# Mutating a nanobody against a MaoC dehydratase-like protein

The surface this nanobody covers is a patch of loops and short helical stretches on a MaoC dehydratase-like protein from Actinomycetes, offering both nonpolar side chains and exposed backbone. Every structure and binding outcome here is computed, and none comes from measurement.

Target, possibly a single domain: MNPHRSAALPEAGTALPGREFVVSRSDLIRYAGASRDYNPIHWSDRIARRSGLPGVVAHGMLTMSLAVRTVTEWAGPEATVVDYRASFANPVVVPDDDGVTLSVTATVAEHLGEDRIRFRLSVRLGDSKVLTKSYVVIQLRRAS

Starting nanobody: EVQLVESGGGLVQAGGSLRLSCVASGIDVENALLAWYRQPPGNERDWVATIYNDWIRYADSVKGRFTVSRDNAKNTLYLQMNSLEPEDTATYYCWDLDRQIWGQGTLVTVSS

Folding the sequences together gives this model.
């Protein structure tokens, strides 16, 4: 029996390896098709600016899906997201160029028992916060 | 279901003030991408202000006179309008940009 079979889980306060994700106009087009969310603030600079936005913005759900990958890819394919809450502090403006880079950090907030861990998520675009007061709860193994 | 209900409109003299309210249900105002629009009589709707948590932007025509705020406990978005001019006469609407939901509007009339 390998004594490392049940490797120790990270303690509260531990940050997972940080992740970066590039988001481009092509990614927004792909996501619009996949989600069927065709709201023109995600593809028309004219309409976005007429709504007071600086330009085309990423779908909030796309940003959330990228952010949570920091935890789910660490946790592995058998892990399940059991709760996810996000609050947006700034829109993710995506210029008509090579795109923008989101920086994601997930930190263990607490262990909830039953192989569940709450992570606090931080998403930034340069110096601007994109997500604030956000967390995800992962269940690491299936209940029997 | 999401609903937005505006109130606080009325008749006011030029130079006066009004505060409009937009009470939301089915969403949390704190987490929503919301805007104020206005429709002057016989004209199209014009953008007034957008709020996304602490990120707030105003149309040039209202900067310095109008202020957006919210009360998360009452789930309400506010538009404080000061130094009103006859050109501010319009029906004012609250809009959820992501869900593309309008309120019913509240009429503001500014007399000379």
């Amino acid at each position: 029996m390998n004594p490392h079979r049940s490797a120790a889980l990270p303690e509260a306060g531990t940050a997972l390896p940080g992740r970066e994700f590039v988001v481009s106009r092509s990614d927004l087009i792909r996501y619009a098709g996949a989600s069927r969310d065709y709201n023109p603030i995600h593809w028309s600079d004219r309409i976005a600016r007429r709504s007071g936005l600086p330009g085309v913005v990423a779908h909030g759900m796309l940003t959330m899906s990228l952010a949570v990958r920091t935890v789910t890819e660490w946790a592995g394919p058998e892990a399940t997201v059991v709760d996810y809450r996000a609050s947006f502090a700034n829109p993710v403006v995506v210029p008509d160029d090579d795109g923008v880079t989101l920086s994601v950090t997930a930190t263990v907030a607490e262990h909830l028992g039953e192989d569940r861990i709450r992570f606090r998520l931080s998403v930034r675009l340069g110096d601007s916060k994109v997500l604030t007061k956000s967390y995800v709860v992962i269940q690491l193994r299936r209940a029997s | 279901e999401v609903q937005l209900v505006e109130s606080g409109g009325g008749l006011v003299q030029a130079g006066g003030s009004l505060r409009l309210s937009c009470v939301a249900s089915g969403i949390d105002v704190e987490n929503a991408l919301l805007a104020w629009y206005r429709q002057p009589p016989g004209n199209e709707r014009d953008w007034v202000a957008t709020i996304y948590n602490d990120w707030i932007r105003y149309a040039d025509s209202v900067k310095g006179r109008f202020t957006v705020s919210r009360d998360n406990a009452k789930n309400t978005l506010y538009l404080q309008m000061n130094s009103l001019e006859p050109e501010d006469t319009a029906t004012y609407y609250c809009w959820d940009l992501d869900r593309q939901i309008w309120g019913q509007g509240t009429l503001v009339t500014v007399s000379s």

Numbering runs sequentially along each chain, without an antibody scheme. The nanobody's CDR1 and CDR2 lie along target residues 87–91, CDR2 and the framework meet target residues 50–54, and CDR3 reaches the target's Asn39. All mutations are in the nanobody. Each design is compared with the reference, the best so far, which is initially the starting nanobody.

1. Does T50H + R57A reduce predicted binding? Result: Yes, sharply. In the reference's CDR2, Thr50 hydrogen-bonds to the backbone of target Ser51, while Arg57 only grazes target Gly52. The mutant has no reliable pose. A histidine ring may crowd the space that suits a small hydroxyl, though losing arginine could also matter.

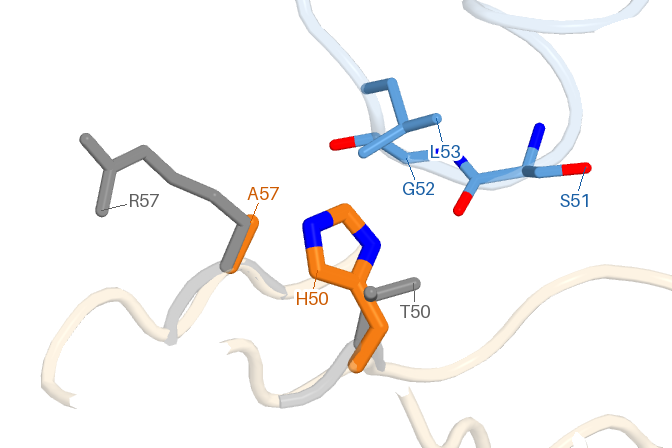
T50H + R57A on the reference pose near target Ser51, Gly52 and Leu53, with old side chains gray, new ones orange and target residues blue. These views use one predicted model apiece and draw its polar contacts as dashes; the text counts only contacts that most of the models share.

2. How does N31T + Y52I affect the modelled bound state? Result: It is essentially unaltered. In CDR1, Thr31 rests against target Ser87, where Asn31 made a hydrogen bond. In CDR2, Ile52 keeps tyrosine's contact with target Phe88 but not with Asn90 or Pro91. An aromatic ring seems dispensable here. The reference stays.

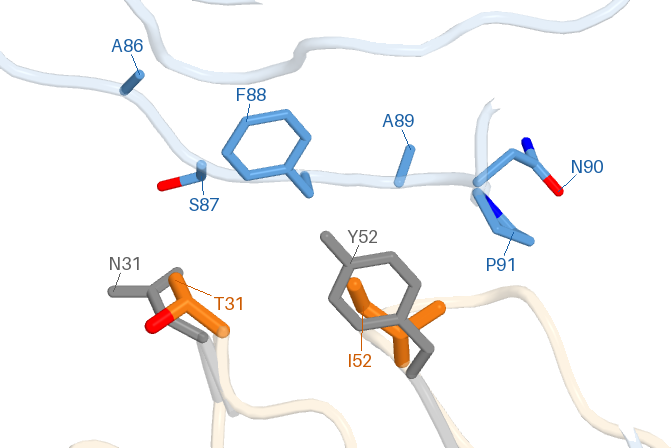
N31T + Y52I beside target Ser87, Phe88, Asn90 and Pro91.

3. What is the predicted binding consequence of A32V + D54E? Result: Improvement. Neither position, in CDR1 and CDR2 respectively, touches the target consistently before or after. However, the nanobody's Asn31 gains hydrogen bonds to the backbone of target Ala86 and Phe88, and packs against Phe88. The mutations may act indirectly by settling the loops. This becomes the reference.

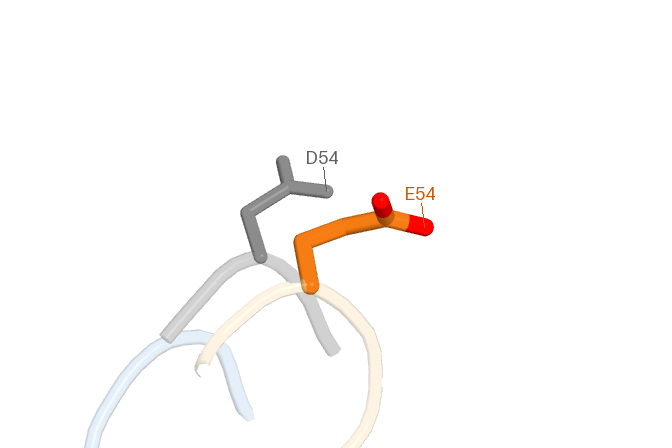
D54E, with no target residue near enough to draw.

4. True or false: D28T + W55F boosts predicted affinity. Result: False; it goes down. Position 28 in CDR1 stays clear of the target. In CDR2, Trp55 spans target Leu53, Pro54, Asn90 and Pro91, whereas Phe55 gives up Asn90. A new backbone hydrogen bond and a contact from the nanobody's Glu54, both with target Ala89, do not compensate. The smaller ring may cover this surface less well.

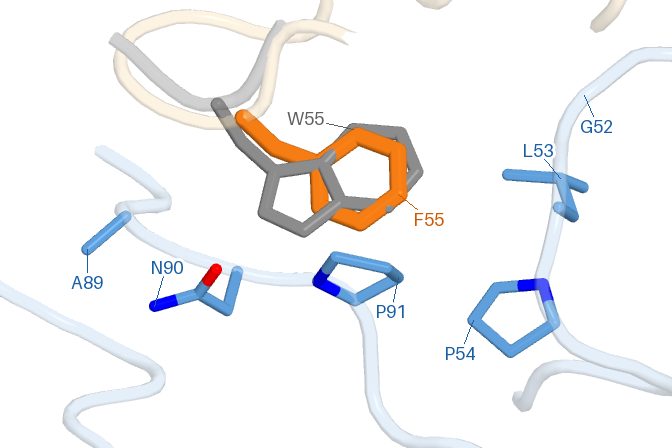
W55F among target Leu53, Pro54, Ala89, Asn90 and Pro91.

5. Does N31Q + R57S help or harm predicted binding? Result: It harms. Gln31 keeps the hydrogen bond to target Ala86 but loses the one to Phe88, along with packing on Ser87 and Phe88. Ser57 gains a bond to the backbone of target Gly52. Glutamine's extra carbon plausibly spoils the amide's fit along the target backbone.

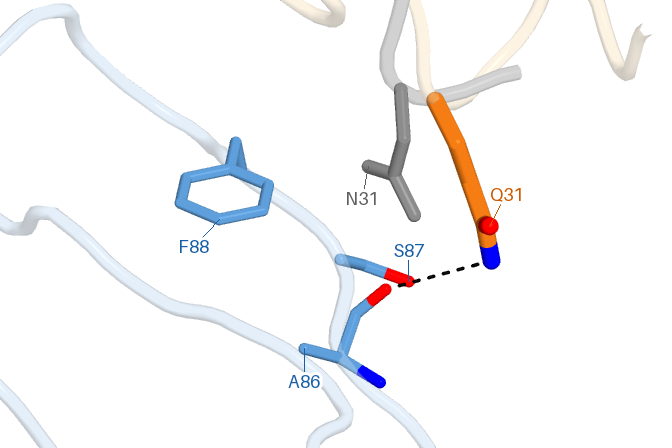
N31Q beside target Ala86, Ser87 and Phe88.

6. On the predictions, should W55L + Q100L go into affinity maturation? Result: No; it seems to undermine binding severely. The pair replaces Trp55's broad ring and the CDR3 amide of Gln100, which lies against target Asn39. No dependable pose emerges, so the loss cannot be assigned to either change.

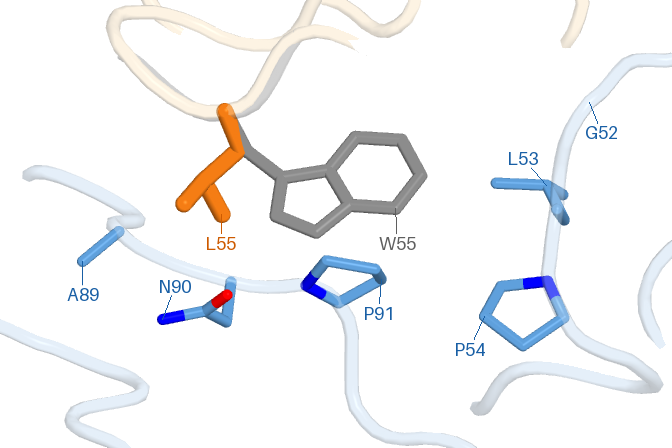
W55L on the reference pose near target Leu53, Pro54, Asn90 and Pro91.

7. Does N31S + L97T reduce predicted binding? Result: Yes, greatly. In the reference, CDR3's Leu97 packs against target Ser51 and bonds through its backbone to target Asn39. The mutant cannot be placed with confidence. Serine may be too short to copy Asn31's hydrogen bonds, and threonine offers less nonpolar surface than leucine.

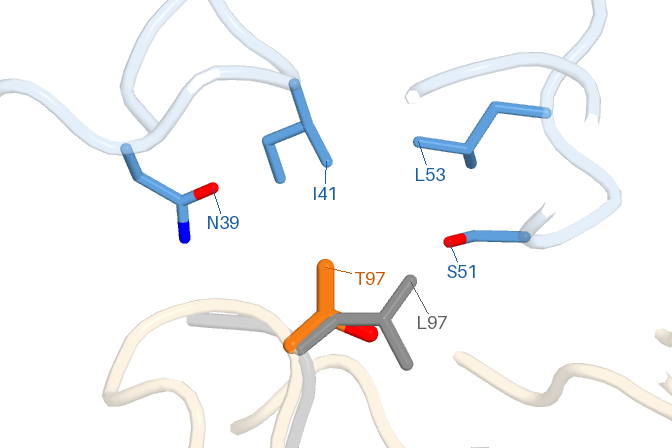
L97T on the reference pose near target Asn39, Ile41, Ser51 and Leu53.

8. How does Y52F + Q100R affect the modelled bound state? Result: It is stabilised. Phe52 retains tyrosine's contacts with target Phe88, Asn90 and Pro91, so the hydroxyl appears unnecessary. Arg100 keeps target Asn39 and also reaches Pro40, probably through its greater length. Either mutation could supply the gain, and both enter the new reference.

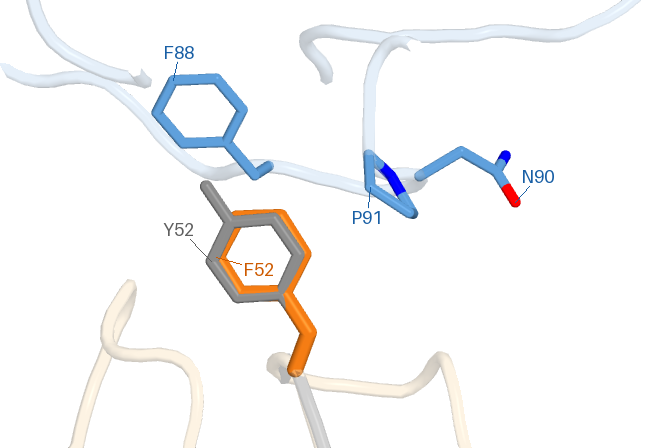
Y52F against target Phe88, Asn90 and Pro91.

9. What is the predicted binding consequence of F52L + W55L? Result: Negligible. Leu52 touches target Phe88 and Asn90, while Leu55 keeps only Pro91. The nanobody's Asn31 trades its Ala86 and Phe88 contacts for a hydrogen bond to target Ser87. Its Leu33 and Thr50 now pack against target Leu53 and Gly52 respectively, perhaps offsetting the lost rings. Design 8 remains the reference.

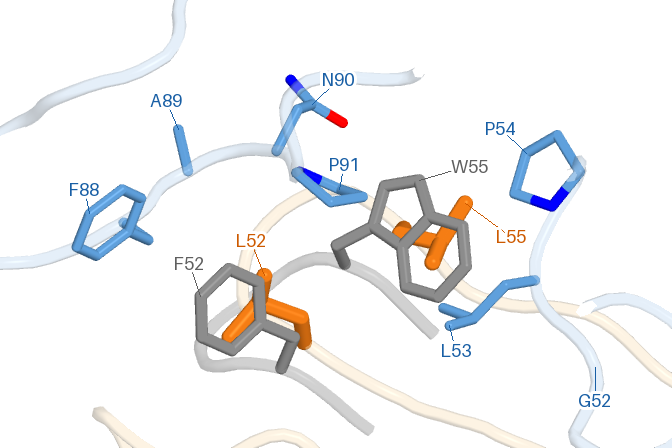
F52L + W55L near target Leu53, Phe88, Asn90 and Pro91.

10. True or false: W55Q + R100D boosts predicted affinity. Result: False; it falls steeply. No trustworthy pose is found. Glutamine puts a polar group where Trp55 covers a largely nonpolar surface, and aspartate shortens Arg100 and reverses its charge beside target Asn39 and Pro40. Either could be costly.

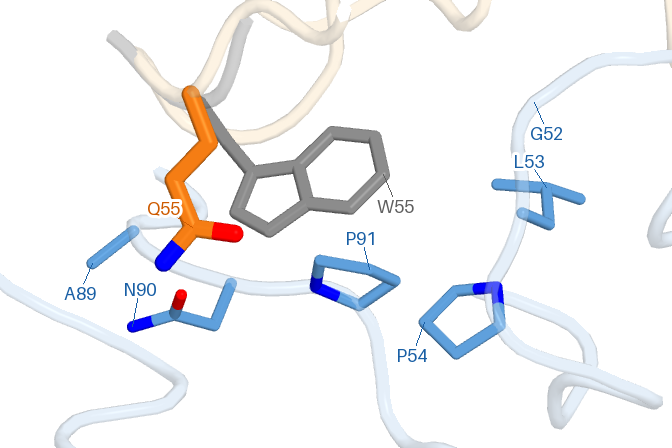
W55Q on the reference pose near target Leu53, Pro54 and Pro91.

11. Does F52W + N53E help or harm predicted binding? Result: It harms badly. In the reference, Phe52 packs against target Phe88, and its CDR2 neighbour Asn53 hydrogen-bonds to that residue's backbone. The mutant's placement is uncertain. Tryptophan may be too bulky, and glutamate cannot donate a hydrogen bond as asparagine can.

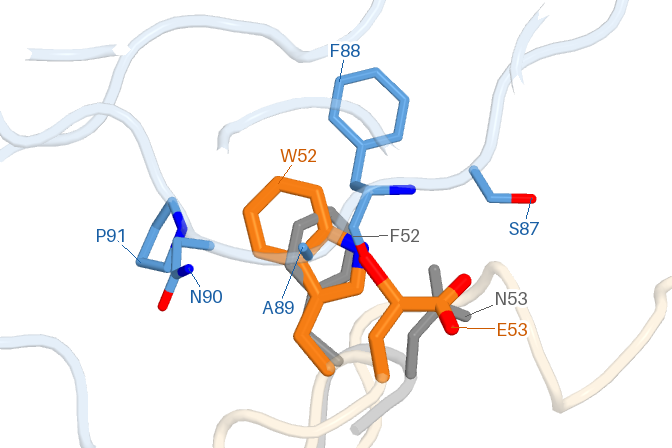
F52W + N53E near target Phe88, Ala89, Asn90 and Pro91.

12. On the predictions, should R57Y + D98T go into affinity maturation? Result: No; binding looks far weaker. The model finds no convincing pose. Arg57 only brushes target Gly52, and CDR3's Asp98 bonds to target Asn39 through its backbone, which threonine shares. These contacts do not explain so large a loss.

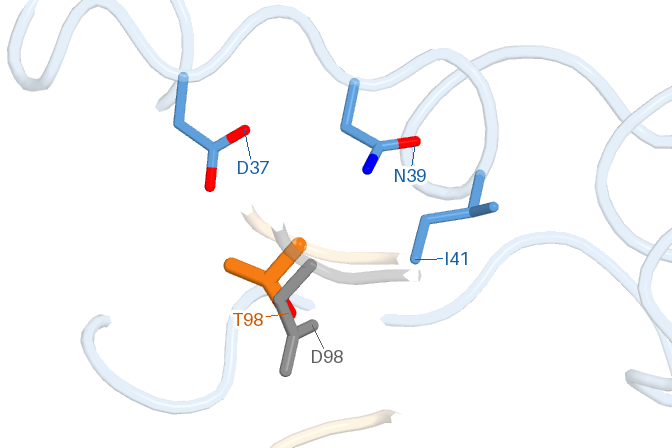
D98T near target Asp37, Asn39 and Ile41.

13. Does L97Y + R100H reduce predicted binding? Result: Yes, heavily. The nanobody adopts a different pose. Both positions leave target Asn39, with Tyr97 lying against target Glu73 and His100 skimming target Arg69. The two rings may not fit where CDR3 originally sits.

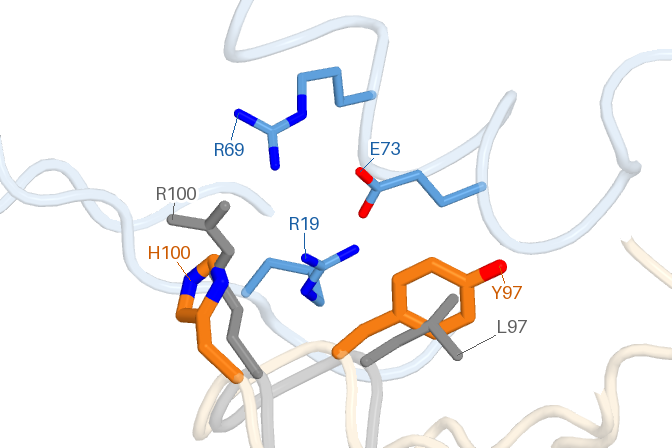
L97Y + R100H near target Arg19, Arg69 and Glu73, with the reference laid onto the new pose.

14. How does N53S + W55G affect the modelled bound state? Result: It is strongly destabilised. Ser53 loses the bond to target Phe88 and only grazes Ala89 and Asn90, while Gly55 makes no lasting contact. The pose shifts, and the nanobody's Asn31 lets go of target Ala86 and Phe88. Trimming both side chains probably leaves CDR2 too little grip.

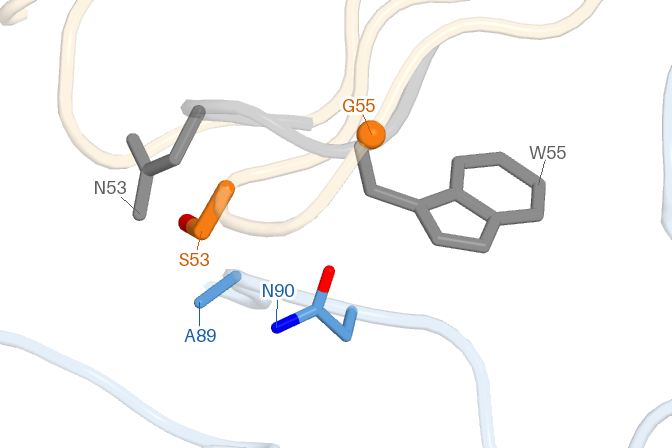
N53S + W55G near target Ala89 and Asn90, with the reference laid onto the new pose.

15. What is the predicted binding consequence of V29L + F52L? Result: Improvement. Position 29 in CDR1 has no regular target contact either way. Leu52 keeps target Phe88 and Pro91 but releases Asn90, which gains a hydrogen bond from the nanobody's Trp55. The smaller leucine may let tryptophan settle, although Leu29 could contribute indirectly. This is the new reference.

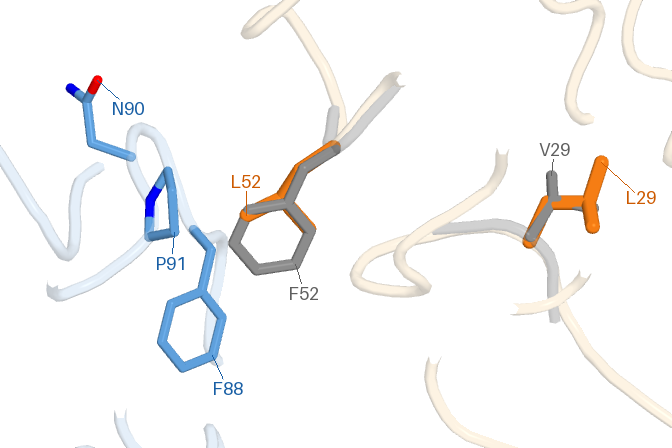
V29L + F52L, shown with target Phe88, Asn90 and Pro91.

16. True or false: N53T + D98L boosts predicted affinity. Result: False; it drops. Thr53 and Leu98 preserve the hydrogen bonds to target Phe88 and Asn39 respectively. Elsewhere, the nanobody's Trp47 and Trp55 lose their bonds to target Ser51 and Asn90, and its Asn31 stops packing against Phe88. These losses apparently outweigh new contacts with target Gly52, Leu53 and Asn90.

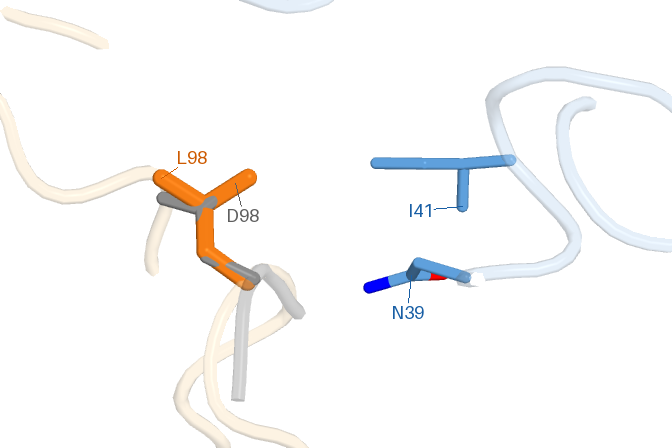
D98L beside target Asn39 and Ile41.

17. Does L52I + N53D help or harm predicted binding? Result: It harms greatly. Ile52 loses target Pro91, and Asp53 exchanges the Phe88 backbone bond for contact with Ala89. The nanobody's Asn31 and Trp55 also lose their bonds to target Phe88 and Asn90. A salt bridge from its Glu30 to target Lys133 brings no rescue. Since design 2 tolerates Ile52, suspicion falls on aspartate, which lacks asparagine's hydrogen-bond donor.

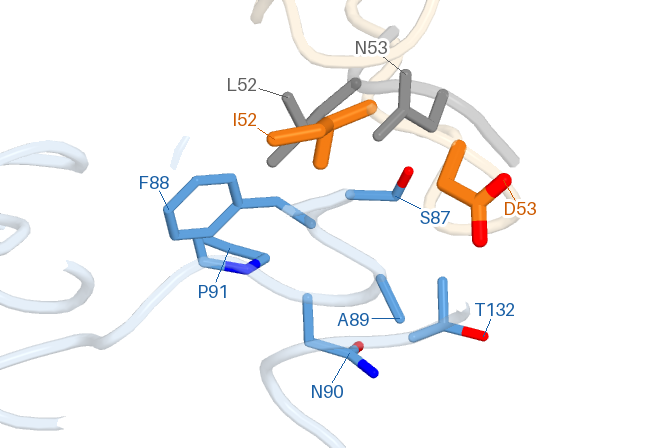
L52I + N53D near target Phe88, Ala89 and Pro91.

18. On the predictions, should W55L + R100G go into affinity maturation? Result: No; it seems to weaken binding drastically. Leu55 retains only target Pro91, Gly100 loses target Asn39 and Pro40, and the nanobody's Trp47 loses its bond to target Ser51. Design 9 tolerates Leu55 with Arg100 present, hinting that position 100 matters, though the backgrounds also differ at position 29.

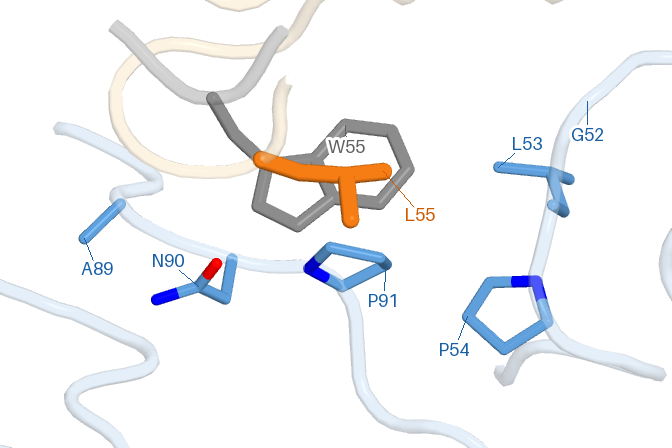
W55L near target Leu53, Pro54, Asn90 and Pro91.

Design 15 is the best overall, with a confidently modelled interface and far better predicted binding than the start. It carries V29L + A32V + Y52L + D54E + Q100R.

Final nanobody: EVQLVESGGGLVQAGGSLRLSCVASGIDLENVLLAWYRQPPGNERDWVATILNEWIRYADSVKGRFTVSRDNAKNTLYLQMNSLEPEDTATYYCWDLDRRIWGQGTLVTVSS

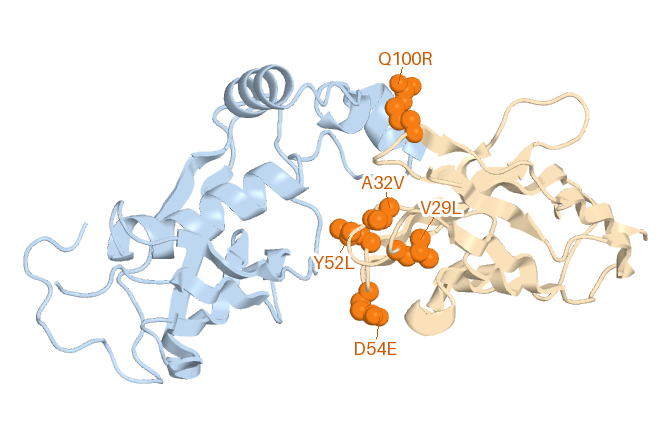
The final complex, with the target pale blue, the nanobody pale orange and side chains that differ from the start as orange spheres.

What does this target want from a binder? Mutations come in pairs, so individual preferences remain inferences. Along target residues 86–91, the predictions favor asparagines at nanobody positions 31 and 53 to bond with exposed backbone, and a medium-sized hydrophobic residue such as leucine at 52. Trp55 bridges target Leu53 and Pro54 to Asn90 and Pro91, although leucine can serve in one setting.

Around target Arg50 to Gly52, the predictions favor keeping the nanobody's Thr50, while its framework Tyr37 and Trp47 supply hydrogen bonds but are never varied. Near target Asn39 and Pro40, they favor Leu97 and Asp98, which bond through their backbones, and a long polar side chain such as arginine at 100. The conservative changes at 29, 32 and 54 are worth retaining despite making no steady contact.

The predictions argue against acidic residues at nanobody positions 53 and 100, bulky rings at 50 and 97, tryptophan at 52, and glycine at 55 or 100.